Designing a minibinder against a response regulator

The binder covers a mostly helical surface of a response regulator from Anthocerotibacteraceae, where tyrosines and aliphatic side chains lie among arginines and glutamates. All structures and effects on binding here are computational predictions, not experimental measurements.

Target: MQKKLIVDQILFVDDDPAQCFLIKHCLSKDYQVTTAANVAEALVILQQLRPALVITDIVMPQASGFELAKAIQASDHAGQFPIVFISGENSLANRINSYRSGGEYFMSKPWSREELLAMVASSLRRSRNSRPLAMA

Starting binder: MTESEQYLENLEEALAAQRAHLAEYRALGEEDEEFRRKLEAAAEDWIEAILDMIEEHRREERAAQ

Structure prediction before any mutation:
């Protein structure tokens, strides 16, 4: 049983419907998950949704996850939530580019359910720690 | 392999991957010190989350015995 007063909302962006289905299965016990198949759909959703976390694939048709992050940075959503990039390419250069593009974390494919849960927990915890200090 | 053993194995693989990334970032000749600290912090935060999950799982297993 979840004890949250407010359920954290996660936006997942990936053009692969199998990935979208899998993410919902892994995360929906603890979070409310909304999926988008591309950058344009994600931006429409963001007009109506204020997620606690955005997870996006880098390589997608038409526009990349980096272009999504840039659009978020240029909008009223800038700095409101962490962005995580997922990629099938785990090169040092790709990881560095992800962090320079505003990513808080990078996760490689294939990912396990456990790896995903650890990443989500870390992302949300770090976002909360950037708020004013509570008691030490 | 049991579900518990698979759970721990997946976390141990993720842990090893993040420790390798942390070593790469520490060896990186990045002149932007704040950016280098961002890279290291990301790996360190993830490592901490993974270790917490491993410890909690083992604690739950002991409590169920």
């Amino acid at each position: 049983m979840q004890k949250k007063l407010i359920v954290d909302q996660i936006l997942f962006v990936d053009d692969d419907p199998a990935q979208c289905f899998l993410i919902k299965h892994c995360l929906s016990k603890d979070y409310q998950v909304t999926t988008a198949a591309n950058v344009a759909e994600a931006l429409v959703i963001l007009q109506q949704l204020r997620p606690a976390l955005v997870i996006t694939d880098i390589v997608m048709p038409q526009a990349s996850g980096f272009e999504l992050a840039k659009a978020i940075q240029a909008s009223d959503h800038a700095g409101q939530f962490p962005i995580v990039f997922i990629s099938g390419e785990n090169s040092l250069a790709n990881r560095i580019n992800s962090y320079r593009s505003g990513g808080e974390y990078f996760m490689s494919k294939p990912w396990s359910r456990e790896e995903l849960l650890a990443m989500v927990a870390s992302s949300l915890r770090r976002s909360r720690n950037s708020r004013p200090l509570a008691m030490a | 392999m049991t579900e518990s053993e698979q759970y721990l194995e997946n976390l141990e693989e993720a842990l090893a991957a993040q420790r390798a990334h942390l070593a790469e970032y520490r060896a990186l000749g990045e002149e932007d010190e704040e950016f280098r600290r961002k890279l290291e912090a990301a790996a360190e935060d993830w490592i901490e989350a993974i270790l917490d999950m491993i410890e909690e799982h083992r604690r739950e297993e002991r409590a169920a015995q």

The binder is two helices joined by a loop, 65 residues in all, so any residue numbered 90 or higher is the target's. Each mutant is made from the current lead and compared with it.

The first mutant combines Q18N in helix 1 with E60R in helix 2, where neither original residue holds a steady contact. It ranks worse. Asn18 hydrogen-bonds to Tyr105, but Ala42 and Asp45 stop resting against that ring, which may outweigh the gain.

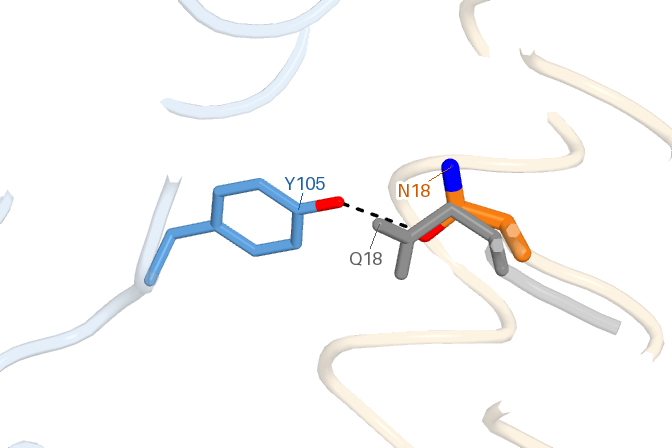
Q18N beside target Tyr105, with the old side chain gray, the new one orange and the target blue. These views use one predicted model apiece and draw its polar contacts as dashes; only those that persist from model to model count as bonds in the text.

Next come Y7H and W46M. Tyr7 lies against Glu114, while Trp46 in helix 2 covers Phe106, Met107, Glu115, Ala118 and Met119. Predicted affinity increases greatly, making this the current lead. His7 adds a hydrogen bond to Glu114, and Met46 settles among Tyr105, Ala118 and Met119, where a flexible chain may fit more easily than a bulky indole.

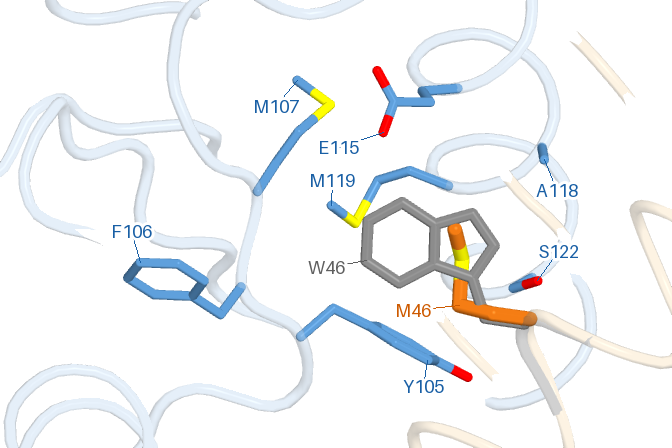
W46M with target Tyr105, Ala118, Met119 and their neighbors.

Y25F removes the hydroxyl that bonds to Arg95, and M46I replaces the methionine in the Tyr105 patch. The pair ranks worse. Phe25 keeps only Leu92, and the shorter, branched Ile46 misses Ala118; either loss could be responsible.

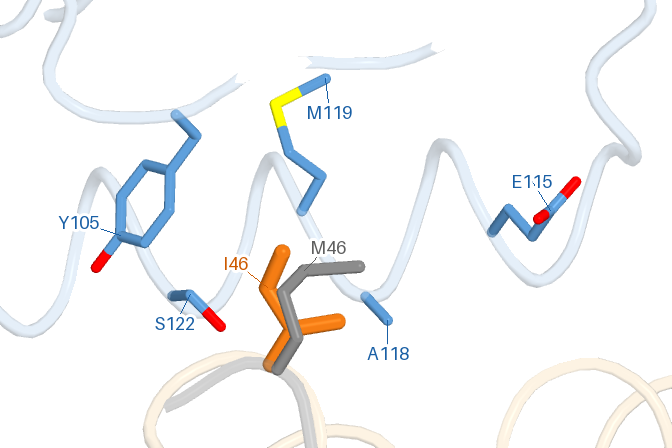
M46I near target Tyr105, Ala118 and Met119.

H21F, M46K, A49M and I50Q alter a histidine touching Arg95 and three residues around Ala118. Predicted affinity decreases sharply, and the binder cannot be placed reliably. Burying a lysine's charge in a hydrophobic patch is one plausible cause.

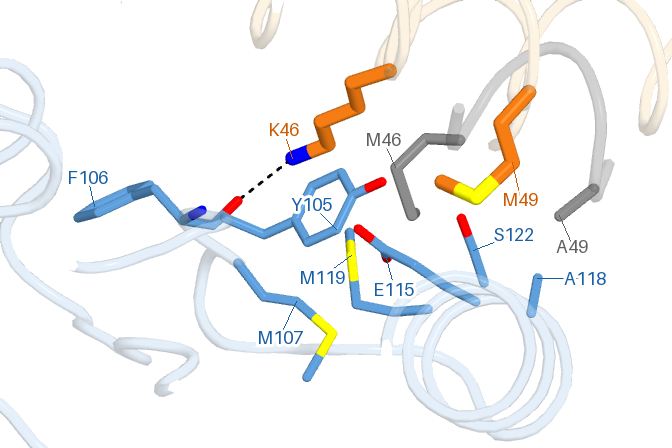
M46K and A49M with target Tyr105, Ala118 and Met119.

With E24I and M53I, isoleucines replace Arg95's salt-bridge partner and a methionine on Ala118. This ranks far worse. Ile24 meets Leu92 and Ile53 keeps Ala118, but Arg95 loses both the bridge and its hydrogen bond to Tyr25, perhaps leaving its charge poorly satisfied.

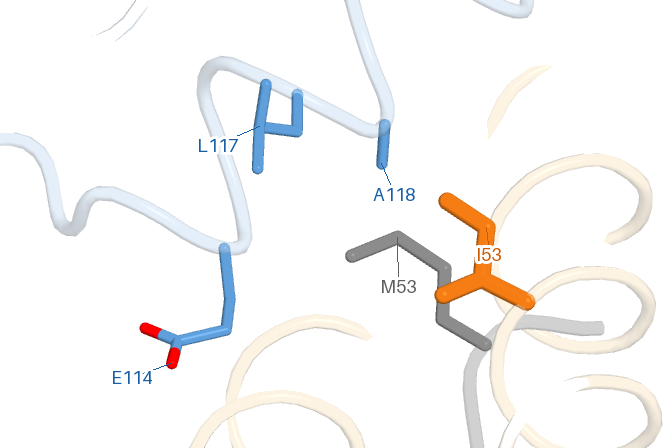
M53I near target Glu114, Leu117 and Ala118.

K38E and L39I change two helix 2 residues lying on Tyr99; Lys38 also bonds to the backbone of Tyr99 and Gly103. The ranking hardly moves, and the current lead stays. Glu38 disengages while Ile39 holds Tyr99, and a new bond from Gln18 to Tyr105 may help compensate.

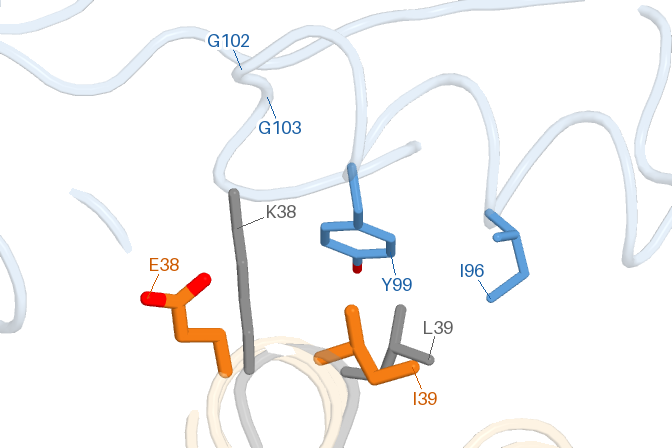
K38E and L39I with target Ile96, Tyr99 and Gly103.

E24F, Y25F, L28N and K38R affect both polar partners of Arg95, a leucine grazing Leu92 and Ile96, and the backbone-binding lysine. The mutant ranks far worse. No dependable bound model emerges, so blaming the loss of polar groups near Arg95 is only a guess.

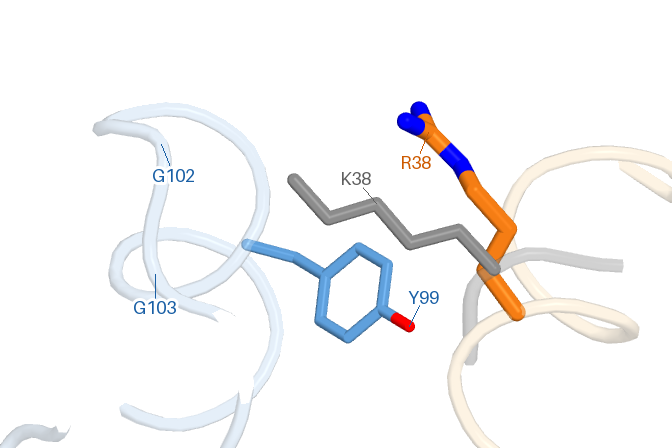
K38R beside target Tyr99, Gly102 and Gly103.

E30D shortens the loop glutamate paired with Arg100, while K38E again removes the lysine at Tyr99 and Gly103. Predicted affinity decreases. Asp30 apparently cannot reach Arg100, although Asp32 takes over the bridge, and Glu38 only brushes Arg126.

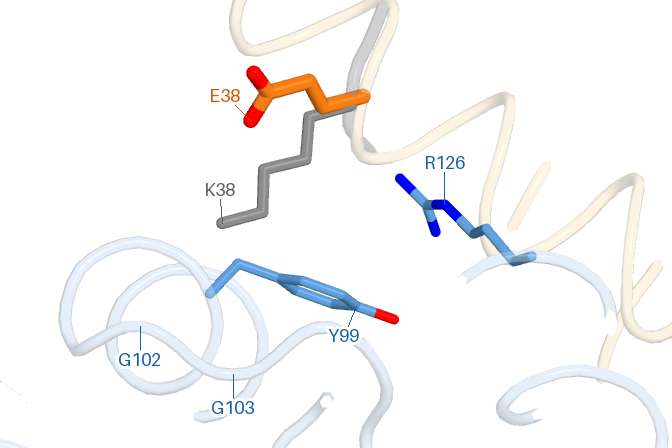
K38E with target Tyr99, Gly103 and Arg126.

N10F, L39F, A49T and M53D replace a hydrogen-bond partner of Glu114, the leucine on Tyr99 and two residues on Ala118. The result ranks worse. Phe39 extends to Glu104 and Tyr105, and Thr49 bonds to Arg125. Possibly outweighing this, Phe10 cannot keep the hydrogen bond, Asp53 nearly leaves Ala118, and Glu30 and Phe35 release Arg100.

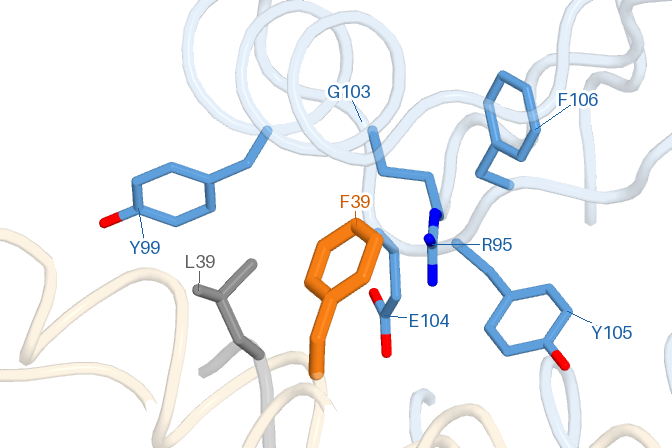
L39F among target Tyr99, Glu104 and Tyr105.

In N10Q, L39M, A42P and M53E, the outgoing residues contact Glu114, Tyr99, both Tyr99 and Tyr105, and Ala118, respectively. Predicted affinity decreases steeply. Met39 gains Ile96, but Gln10 loses the hydrogen bond and Glu53 disengages. Pro42 trades Tyr99 for Arg126 and probably strains helix 2.

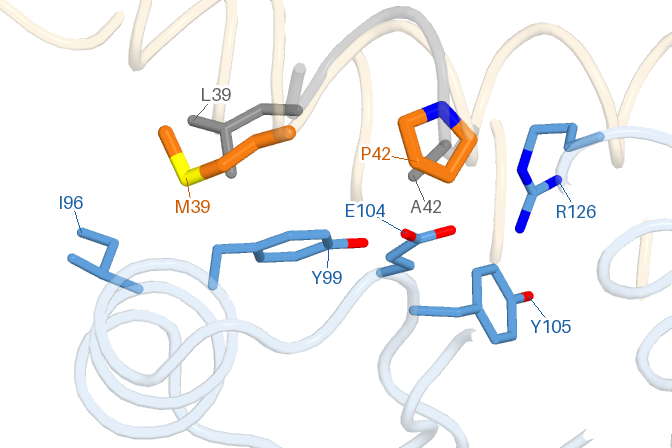
A42P and L39M with target Ile96, Tyr99, Tyr105 and Arg126.

K38V and I50M swap the lysine bonded to Tyr99 and Gly103 and an isoleucine skimming Ala118. They rank far worse. Met50 reaches Glu115 and Ala118, while Val38 touches Tyr99 without the backbone bonds, and Glu30 loses Arg100. An earlier mutant tolerated losing those backbone bonds, so they do not fully explain the drop.

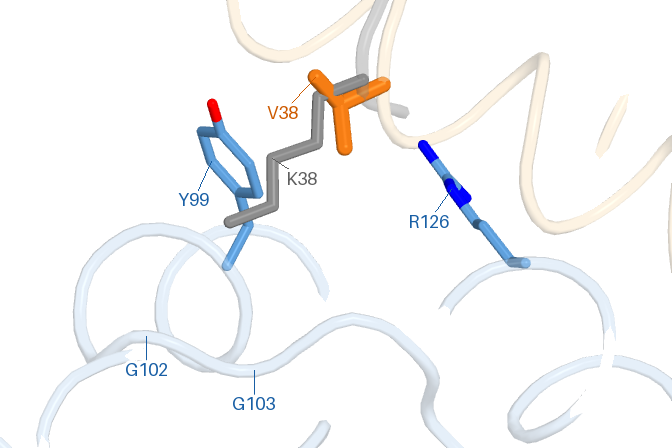
K38V near target Tyr99, Gly103 and Arg126.

H21L and Y25F change two neighbors of Arg95, alongside A41K at the edge of Arg126 and A42I on Tyr99 and Tyr105. There is a large decrease in predicted affinity. Ile42 keeps both tyrosines and Lys41 finds no partner. Leu21 and Phe25 touch Arg95, which loses its bridge to Glu24, so its surroundings may be too nonpolar.

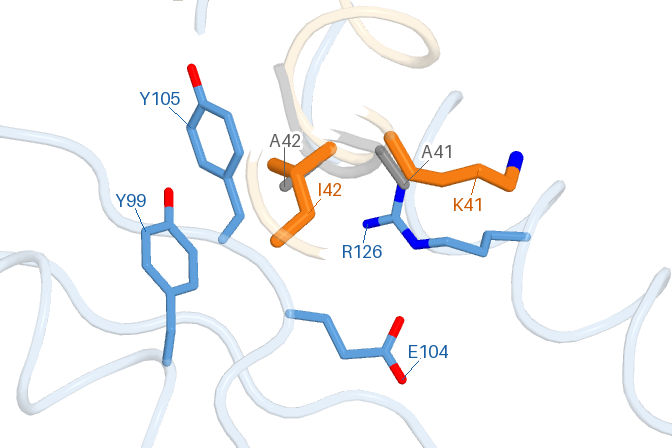
A42I and A41K with target Tyr99, Tyr105 and Arg126.

L11K and F35D replace a leucine against Glu114 and a loop phenylalanine spanning Ile96, Tyr99 and Arg100. This ranks far worse, with no trustworthy placement. Charged groups probably substitute poorly for these hydrophobic contacts.

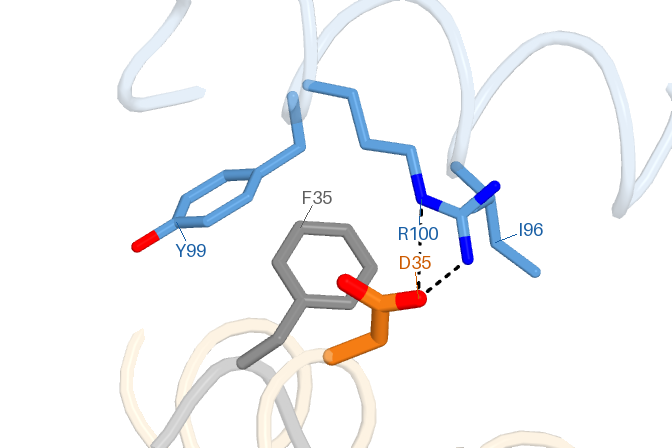
F35D beside target Ile96, Tyr99 and Arg100.

D32Y, E34D, F35V and L39M involve two loop acids without steady contacts, that same phenylalanine, and the leucine on Tyr99. The mutant ranks better and becomes the current lead. Tyr32 covers Ile96, Asp34 replaces Glu30 as Arg100's partner, Val35 retains Tyr99 and Arg100, and Met39 spans Arg95, Ile96 and Tyr99. Together they may cover this target helix more snugly.

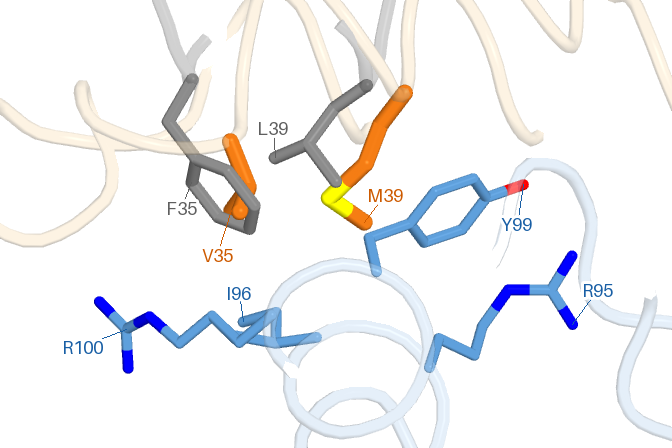
F35V and L39M with target Arg95, Ile96, Tyr99 and Arg100.

Q18N and A49T now return together. Here Gln18 touches and hydrogen-bonds to Tyr105, and Ala49 sits on Ala118. Predicted affinity increases, and both changes join the current lead. Asn18 keeps the bond, while Thr49 holds Ala118 and bonds to Arg125, which loses its bridge to Asp52. Each change previously appeared in a lower-ranking mutant, so context seems to matter.

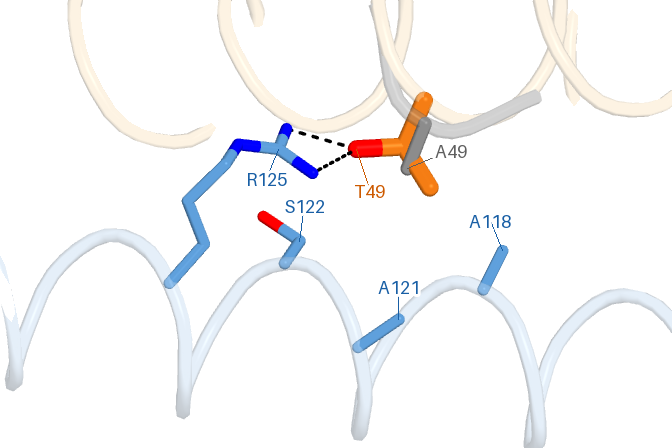
A49T near target Ala118, Ser122 and Arg125.

K38E and A42M replace the lysine contacting Tyr99, Gly103 and Glu104 and the alanine on Tyr99. The pair ranks worse. Glu38 bridges to Arg126 but sits close to the like-charged Glu104. Met42 reaches Tyr105, Ser122 and Arg126, while Met46 loses Ser122. Repulsion or crowding could be the cost.

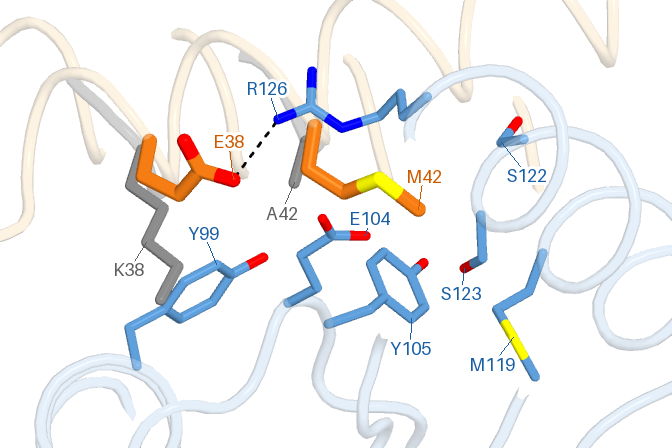
A42M and K38E with target Glu104, Tyr105, Ser122 and Arg126.

H21E and M53K alter contacts with Arg95 and Ala118, respectively. Predicted affinity is essentially unchanged, and neither is kept. Glu21 only grazes Asn90 and Arg95, while Lys53 still covers Ala118, presumably with its aliphatic stem.

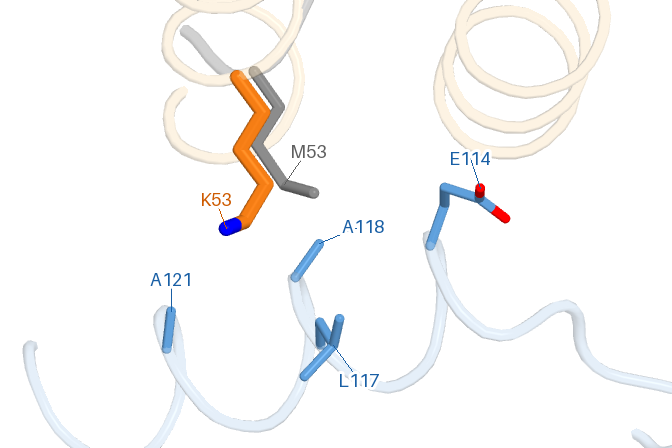
M53K beside target Leu117, Ala118 and Ala121.

H7Y and E24D change the histidine bonded to Glu114 and the glutamate contacting Leu92 and Arg95. The mutant ranks about the same, so the current lead stands. Tyr7 touches Glu114 without the bond, and Asp24 has no steady contact. This hints that W46M mattered more than Y7H earlier, and that Glu24's bridge is dispensable here.

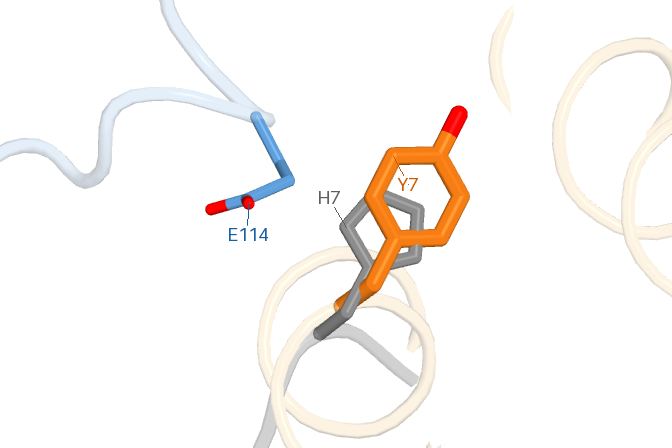
H7Y next to target Glu114.

The best design carries Y7H, Q18N, D32Y, E34D, F35V, L39M, W46M and A49T. It ranks far better than the start, with a confidently predicted interface.

Final binder: MTESEQHLENLEEALAANRAHLAEYRALGEEYEDVRRKMEAAAEDMIETILDMIEEHRREERAAQ

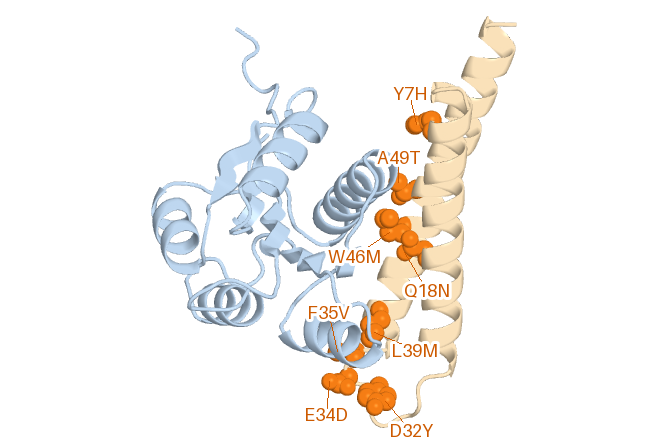
The final complex, with the target pale blue, the binder pale orange and changed side chains as orange spheres.

Since every mutant combines changes, preferences at single positions remain inferences. The predictions favor flexible hydrophobic side chains at the center: Met46 against Tyr105, Ala118 and Met119, and Met39 against Arg95, Ile96 and Tyr99, with a small Ala42 between them. In the loop they favor Tyr32 and Val35 covering Ile96 and Tyr99, plus an acid within reach of Arg100.

Around that center they favor polar partners: Asn10 for Glu114, Asn18 for Tyr105, Tyr25 for Arg95, Lys38 for the Gly103 backbone and Thr49 for Arg125. Binder positions 7 and 53 look more tolerant. They disfavor combinations that put charge at 11, 35 or 46, place proline or bulk at 42, or strip the polar groups from around the target's Arg95.